Nanobody edits against an HPr domain-containing protein from Paenibacillus

Target sequence: MQRTTQIGWEISKTANQFKSSCVLKFGTVAVDAKSILSVFVTLADQQQYELYVIGPDAEEAKRAMSDLFARYDLSYVIK

Starting nanobody (VHH): QVQLQESGGGLVQAGGSLRLSCAASGRTSSIDVLGWYRQAPGKERELVATISDGGSLIYADSVRGRFTIARDNAKNTVYLQMNSLNPEDTAVYYCNALTVNFRRQTAEHYWGQGTQVTVSS

Here is the predicted structure of the unmutated complex.
């Protein structure tokens, strides 16, 4: 299944592999990317996403999340 | 399937209050998150507030402190109390239900028809 559903699950699963905090921002809403329900509430529309990663393994987490977003051709900015 | 019906919209002066209601019917036991989104003319739809079946809350920064989302499980109804309204809150407000099937890894959004909120200066 190659839809928003698959992307939402992969975002949460990937973020949960890391100790770093992963915050997914959409408009004026920011949510914990490790929470699957929170991720899905942000995936209601096609928008540019902002990803904020802070923590001890932040560079690894950013790389993994960037690869995921590129694989699904999502519009995003990592900060 | 989930069906949603909004009510409570209308015209209100700046500084005023409104309470929106959304009644859910159908397969309501499958609903994981209920919430409100809004769309102003010429703008993209934005999330306003959500409440999960476990009680977790999300608010957009633009409404935090002014709006309160609450759920009455006995009535399968979600409410949005909107205080300190300003003209920039003018929009069509949509109720939304999110259902997630963790075993099948699927998710669906169900939308209401929308209710107009107009805030005059």
């Amino acid at each position: 299944m190659q839809r928003t559903t698959q992307i939402g699950w992969e975002i949460s699963k990937t973020a949960n592999q890391f100790k770093s905090s992963c915050v997914l921002k959409f408009g004026t809403v920011a949510v914990d990317a490790k929470s699957i329900l929170s991720v899905f509430v942000t995936l209601a529309d096609q928008q540019q996403y902002e990803l904020y990663v802070i923590g001890p393994d932040a560079e690894e987490a950013k790389r993994a999340m960037s690869d995921l977003f590129a694989r699904y051709d999502l519009s995003y900015v990592i900060k | 399937q989930v069906q949603l019906q909004e009510s409570g919209g209308g015209l209100v002066q700046a500084g005023g209050s409104l309470r929106l209601s959304c009644a859910a019917s159908g397969r309501t036991s499958s609903i994981d998150v209920l919430g409100w989104y809004r769309q102003a003319p010429g703008k993209e739809r934005e999330l306003v507030a959500t409440i999960s079946d476990g009680g977790s809350l999300i608010y957009a920064d633009s409404v935090r402190g002014r709006f309160t989302i609450a759920r009455d499980n006995a009535k399968n109804t979600v409410y949005l109390q909107m205080n300190s309204l300003n003209p920039e809150d003018t929009a069509v407000y949509y109720c939304n239900a999110l259902t997630v099937n963790f075993r099948r890894q699927t998710a669906e959004h169900y939308w209401g028809q929308g209710t107009q909120v107009t805030v005059s200066s």

The site is a largely hydrophobic helical surface, including target Trp9, Ile36, Leu37, Phe40, Val41 and Ala44. The binder's CDR3 loop covers much of it, helped by CDR1, CDR2 and the framework. Numbering is sequential along each chain and follows no antibody scheme. All structures and outcomes here are computed, and none has been confirmed by experiment.

1. What happens on changing binder alanine 107 to aspartate? Prediction: the design ranks lower than the start. In CDR3, Ala107 rests against target Phe40 and makes a backbone hydrogen bond to target Thr5. The variant cannot be placed reliably, perhaps because a charge suits this spot poorly.

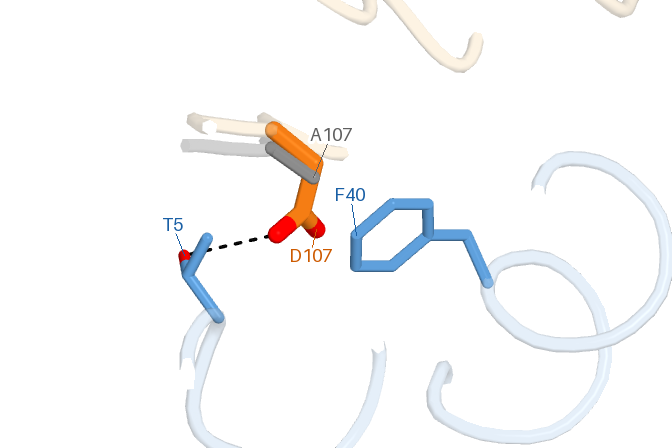
Alanine 107 to aspartate near target Thr5 and Phe40, with the old side chain gray, the new one orange and the target blue. Dashes in these pictures mark polar contacts in a single prediction; some don't hold up in repeat predictions, and the text doesn't count them.

2. What about threonine 50 to leucine with alanine 107 to glutamine? Prediction: the pair comes out far behind the start. Binder Thr50, in CDR2, lies against target Val41. Both replacements add bulk and may crowd the interface, but there is no dependable pose, and neither edit can be singled out.

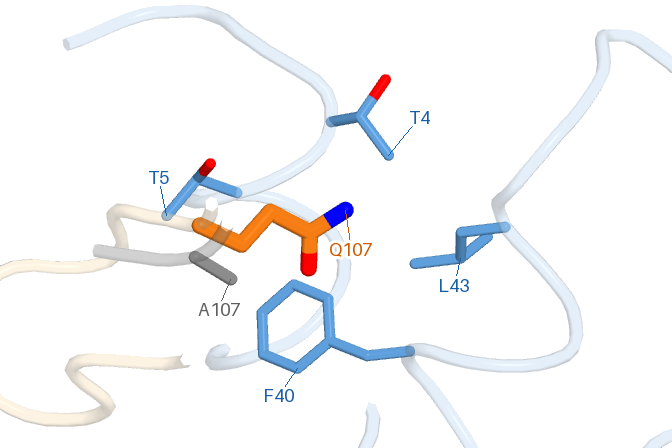
Alanine 107 to glutamine, overlaid on the earlier pose, near target Thr5 and Phe40.

3. How does phenylalanine 102 to methionine with threonine 106 to serine fare? Prediction: it ranks about level, and the start remains the running best. In CDR3, Met102 keeps contact with target Trp9 and Ile36 but loses Leu37. Binder residue 106 only grazes the target in either form.

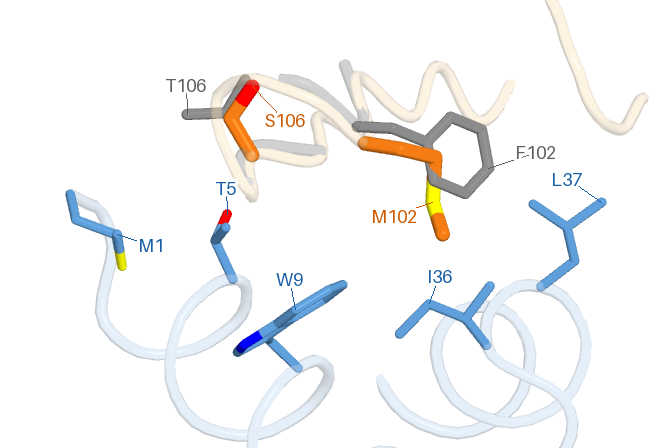
Phenylalanine 102 to methionine and threonine 106 to serine, near target Thr5, Trp9, Ile36 and Leu37.

4. What does tyrosine 59 to glutamine do? Prediction: the design ranks higher and becomes the running best. In CDR2, Tyr59 has no lasting target contact, and Gln59 merely brushes target Thr28. Neighboring binder Ile58 gains contact with target Val41, so the benefit may be indirect.

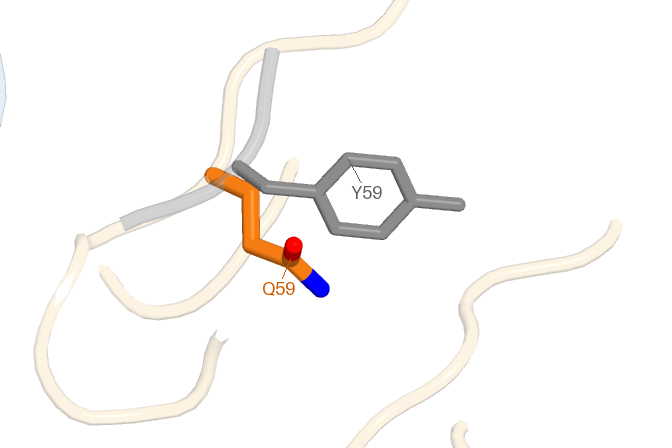
Tyrosine 59 to glutamine, with no target residue near enough to draw.

5. What follows from histidine 109 to phenylalanine? Prediction: this is a better predicted binder, and the edit is kept. In CDR3, His109 hydrogen-bonds to the backbone of target Phe40 and touches Ala44. Phe109 gives up that bond and lies against target Phe40, Leu43 and Ala44. A nonpolar ring seems to suit this patch, even though binder Leu47 and Thr50 lose contact with target Val41.

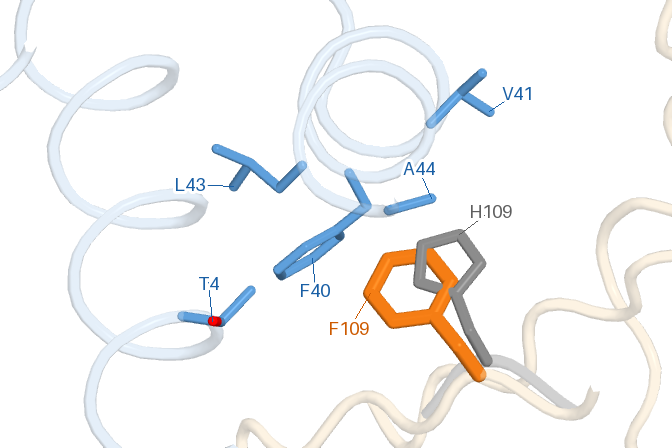
Histidine 109 to phenylalanine, near target Phe40, Leu43 and Ala44.

6. What about leucine 98 to tyrosine with phenylalanine 109 to leucine? Prediction: the design ranks far below the running best. Both original CDR3 side chains press on target Phe40, and the variant has no trustworthy pose. Packing there may be disrupted, though this pair alone cannot show by which edit.

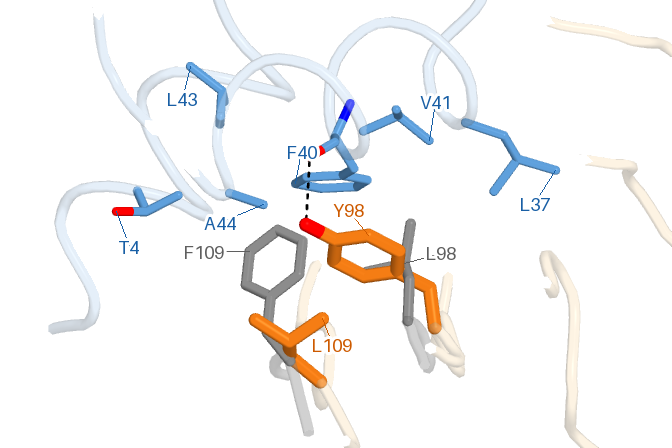
Leucine 98 to tyrosine and phenylalanine 109 to leucine, near target Leu37, Phe40 and Ala44.

7. How does aspartate 32 to serine with valine 33 to arginine fare? Prediction: it comes out far behind. In CDR1, residue 32 touches target Leu37 either way. Val33 sits against target Leu37 and Val41, while Arg33 keeps the Val41 contact and hydrogen-bonds to the Leu37 backbone. A long, charged side chain may be costly on this nonpolar surface, but its effect is not isolated.

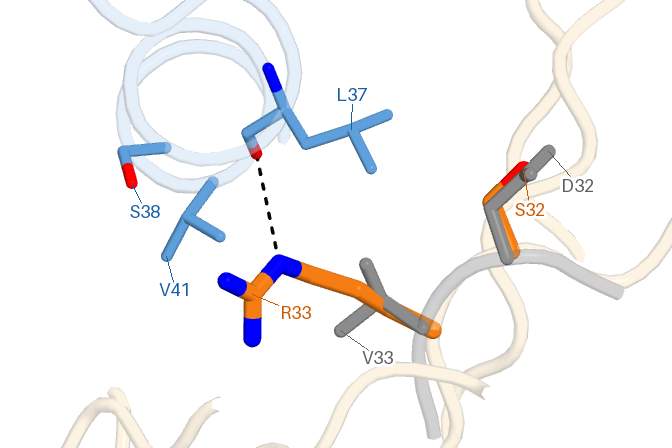
Aspartate 32 to serine and valine 33 to arginine, near target Leu37, Ser38 and Val41.

8. What comes of leucine 98 to alanine with phenylalanine 102 to asparagine? Prediction: this is a much poorer predicted binder, with no reliable pose. Binder Leu98 covers target Phe40, and binder Phe102 covers target Trp9, Ile36 and Leu37. Removing so much hydrophobic surface at once is a plausible cause.

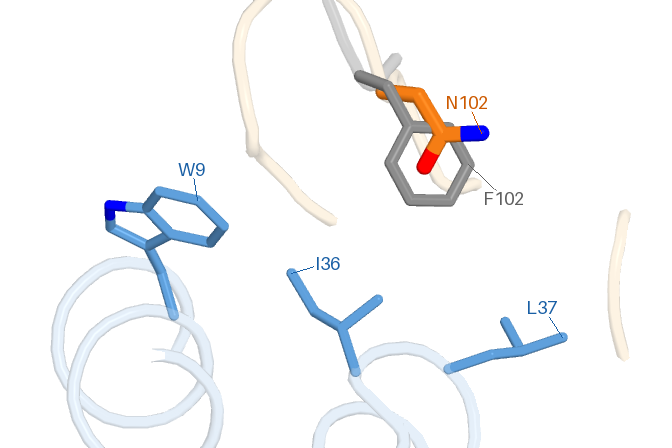
Phenylalanine 102 to asparagine, near target Trp9, Ile36 and Leu37.

9. What does phenylalanine 109 to methionine do? Prediction: computed affinity falls sharply. Met109 holds on to target Ala44 but loses Phe40 and Leu43. Methionine is hydrophobic too, yet its flexible chain apparently cannot replace a broad, flat ring.

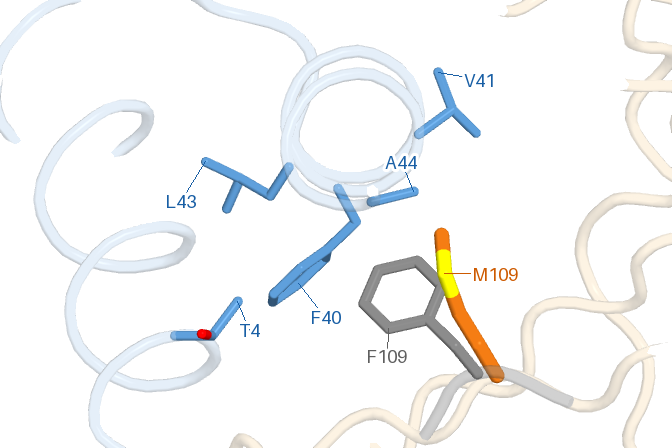
Phenylalanine 109 to methionine, near target Phe40, Leu43 and Ala44.

10. What about alanine 107 to lysine? Prediction: the design ranks lower. Lys107 touches target Thr4, Thr5 and Phe40 and hydrogen-bonds to Thr4, but the backbone bond to Thr5 is gone. Together with the aspartate and glutamine designs, this suggests that a small side chain fits best here.

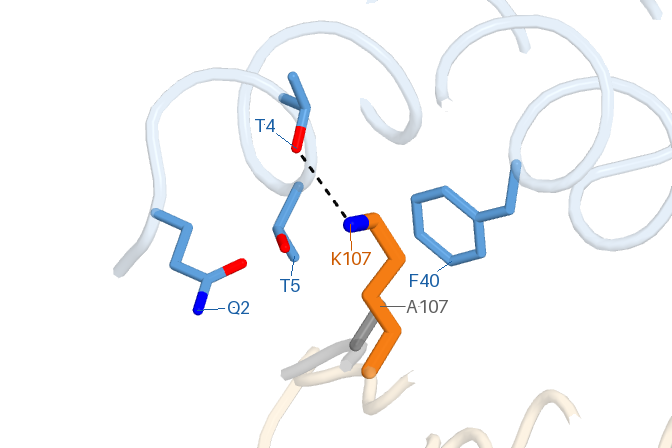
Alanine 107 to lysine, near target Thr4, Thr5 and Phe40.

11. How does phenylalanine 109 to leucine fare alone? Prediction: it comes out far behind. Without the ring that spans target Phe40, Leu43 and Ala44, the binder's placement is uncertain. This edit could account for the loss in design 6, leaving the effect of binder Tyr98 unknown.

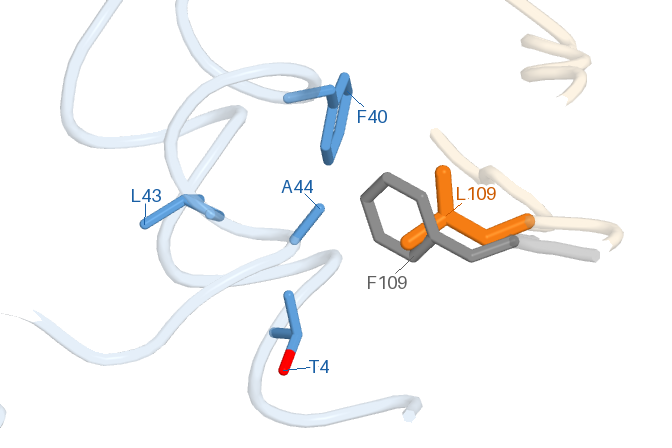
Phenylalanine 109 to leucine, near target Phe40, Leu43 and Ala44.

12. What follows from leucine 98 to isoleucine? Prediction: this is a poorer predicted binder. Ile98 keeps target Phe40 and adds Val41, while binder Phe102 loses target Leu37. The contacts do not clearly explain the drop; branching nearer the backbone may fit less well.

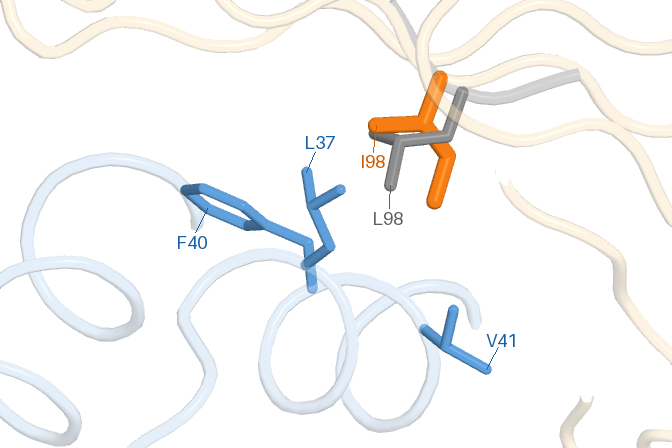
Leucine 98 to isoleucine, near target Leu37, Phe40 and Val41.

13. What does phenylalanine 102 to isoleucine do? Prediction: the ranking is essentially unchanged, and the running best stays. Binder Phe102 touches target Trp9, Ile36 and Leu37, whereas Ile102 makes no consistent contact. Those contacts therefore seem to contribute little, in keeping with design 3.

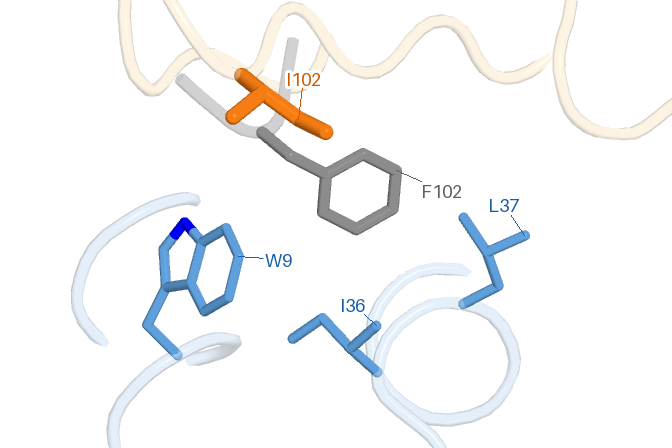
Phenylalanine 102 to isoleucine, near target Trp9, Ile36 and Leu37.

14. What about glutamine 105 to methionine? Prediction: the design comes out ahead, and the edit carries forward. In CDR3, Gln105 lies against target Trp9 and hydrogen-bonds to it through the binder backbone. Met105 still touches Trp9, reaches target Met1 and moves the backbone bond to target Thr5. Binder Leu98 gains target Val41, while binder Phe102 loses target Trp9 and Leu37. A nonpolar chain may be a better partner for the tryptophan ring.

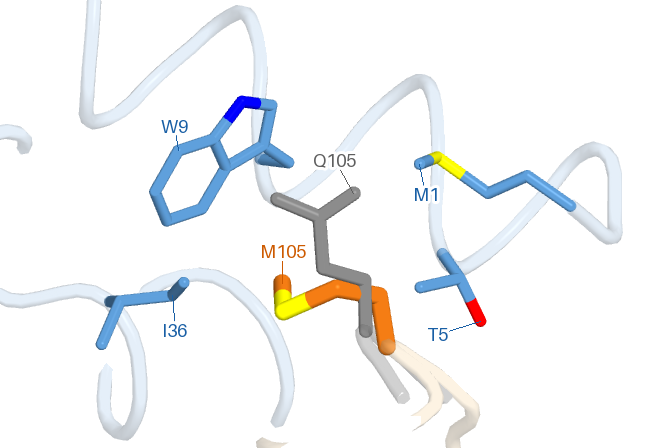
Glutamine 105 to methionine, near target Met1, Thr5, Trp9 and Ile36.

15. What comes of phenylalanine 109 to histidine in this setting? Prediction: modelled affinity falls. His109 regains its bond to the backbone of target Phe40 but packs against Ala44 alone. As in design 5, wider nonpolar contact appears to outweigh that bond. Histidine costs less than methionine or leucine does in the earlier designs, possibly because it keeps a flat ring.

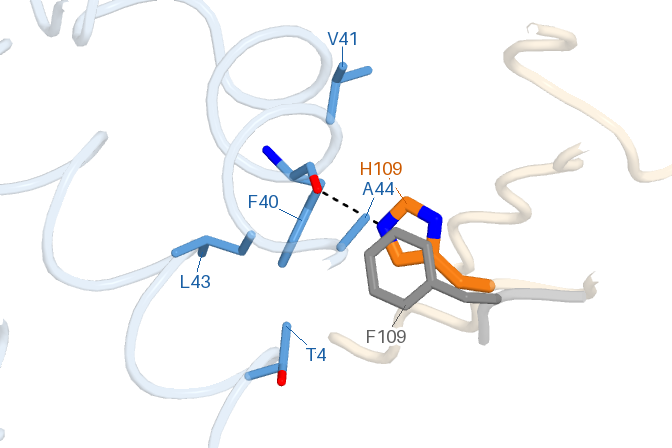
Phenylalanine 109 to histidine, near target Phe40, Leu43 and Ala44.

16. How does aspartate 32 to asparagine with leucine 98 to methionine fare? Prediction: computed affinity rises, and both edits join the running best. Met98 adds target Leu37 to the Phe40 and Val41 contacts, though binder Tyr37 loses its bond to the target Val41 backbone. Binder residue 32 only skims Leu37 either way. An unbranched chain at 98 may follow the helix better, but removing the charge at 32 could also matter.

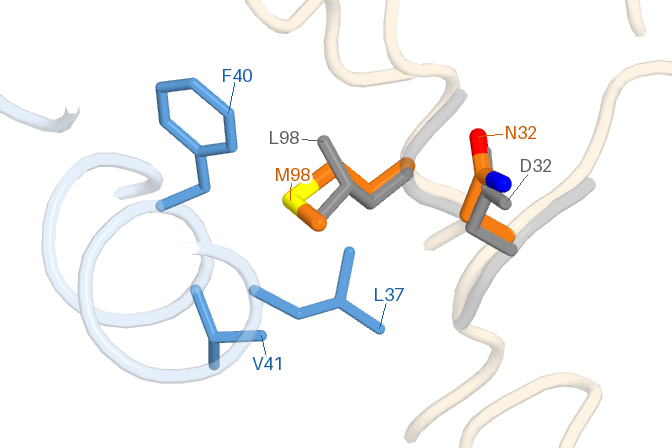
Aspartate 32 to asparagine and leucine 98 to methionine, near target Leu37, Phe40 and Val41.

17. What about methionine 98 to leucine with methionine 105 to glutamine? Prediction: the design ranks far lower. Leu98 keeps target Phe40 but loses Leu37 and Val41. Met105 touches target Trp9 and Ile36 in the running best, while Gln105 contacts only Trp9 and regains its backbone bond there. Binder Asn32 is still present, so the methionines appear to matter, although their shares are not separated.

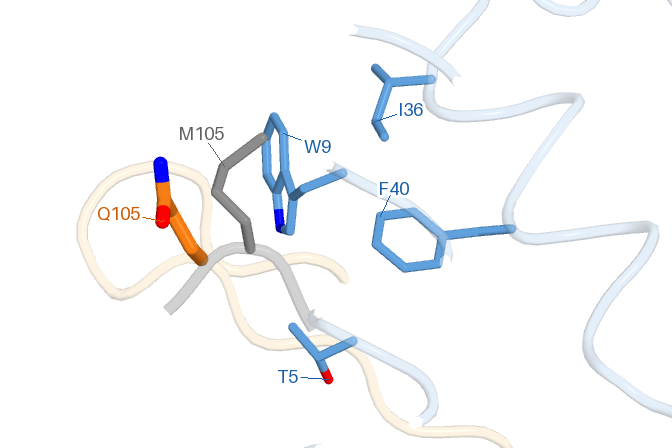
Methionine 105 to glutamine, near target Thr5, Trp9, Ile36 and Phe40.

The best overall is design 16, which ranks far higher than the start and has a confidently predicted interface. It carries aspartate 32 to asparagine, tyrosine 59 to glutamine, leucine 98 to methionine, glutamine 105 to methionine and histidine 109 to phenylalanine.

Final sequence: QVQLQESGGGLVQAGGSLRLSCAASGRTSSINVLGWYRQAPGKERELVATISDGGSLIQADSVRGRFTIARDNAKNTVYLQMNSLNPEDTAVYYCNAMTVNFRRMTAEFYWGQGTQVTVSS

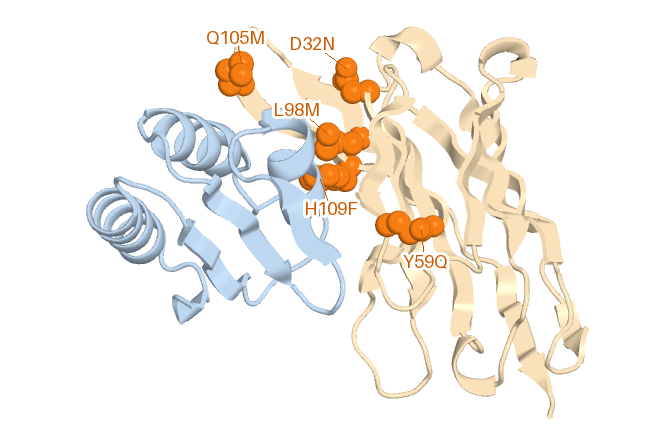
The whole final complex, with the target pale blue, the binder pale orange and side chains that differ from the start as orange spheres.

Against this target, the predictions favor well-shaped hydrophobic CDR3 side chains around target Phe40. They prefer phenylalanine at binder position 109, spanning target Phe40, Leu43 and Ala44, methionine at 105 beside target Trp9, and a small alanine at 107, whose backbone bonds to target Thr5. Methionine at 98 covers target Leu37, Phe40 and Val41, though it is never tested alone. Outside CDR3, glutamine is favored at 59, perhaps indirectly.

Around this core, binder Val33 and Ile58 meet target Val41, binder Arg45 forms a salt bridge with target Asp45, and binder Asp61 and Ser62 hydrogen-bond to target Thr28. Binder position 102 tolerates methionine or isoleucine. The predictions disfavor charged residues at 107, leucine, methionine or histidine at 109, and isoleucine at 98. Arginine at 33, leucine at 50 and stripping hydrophobic bulk from 98 and 102 also look unfavorable, on the weaker evidence of paired edits.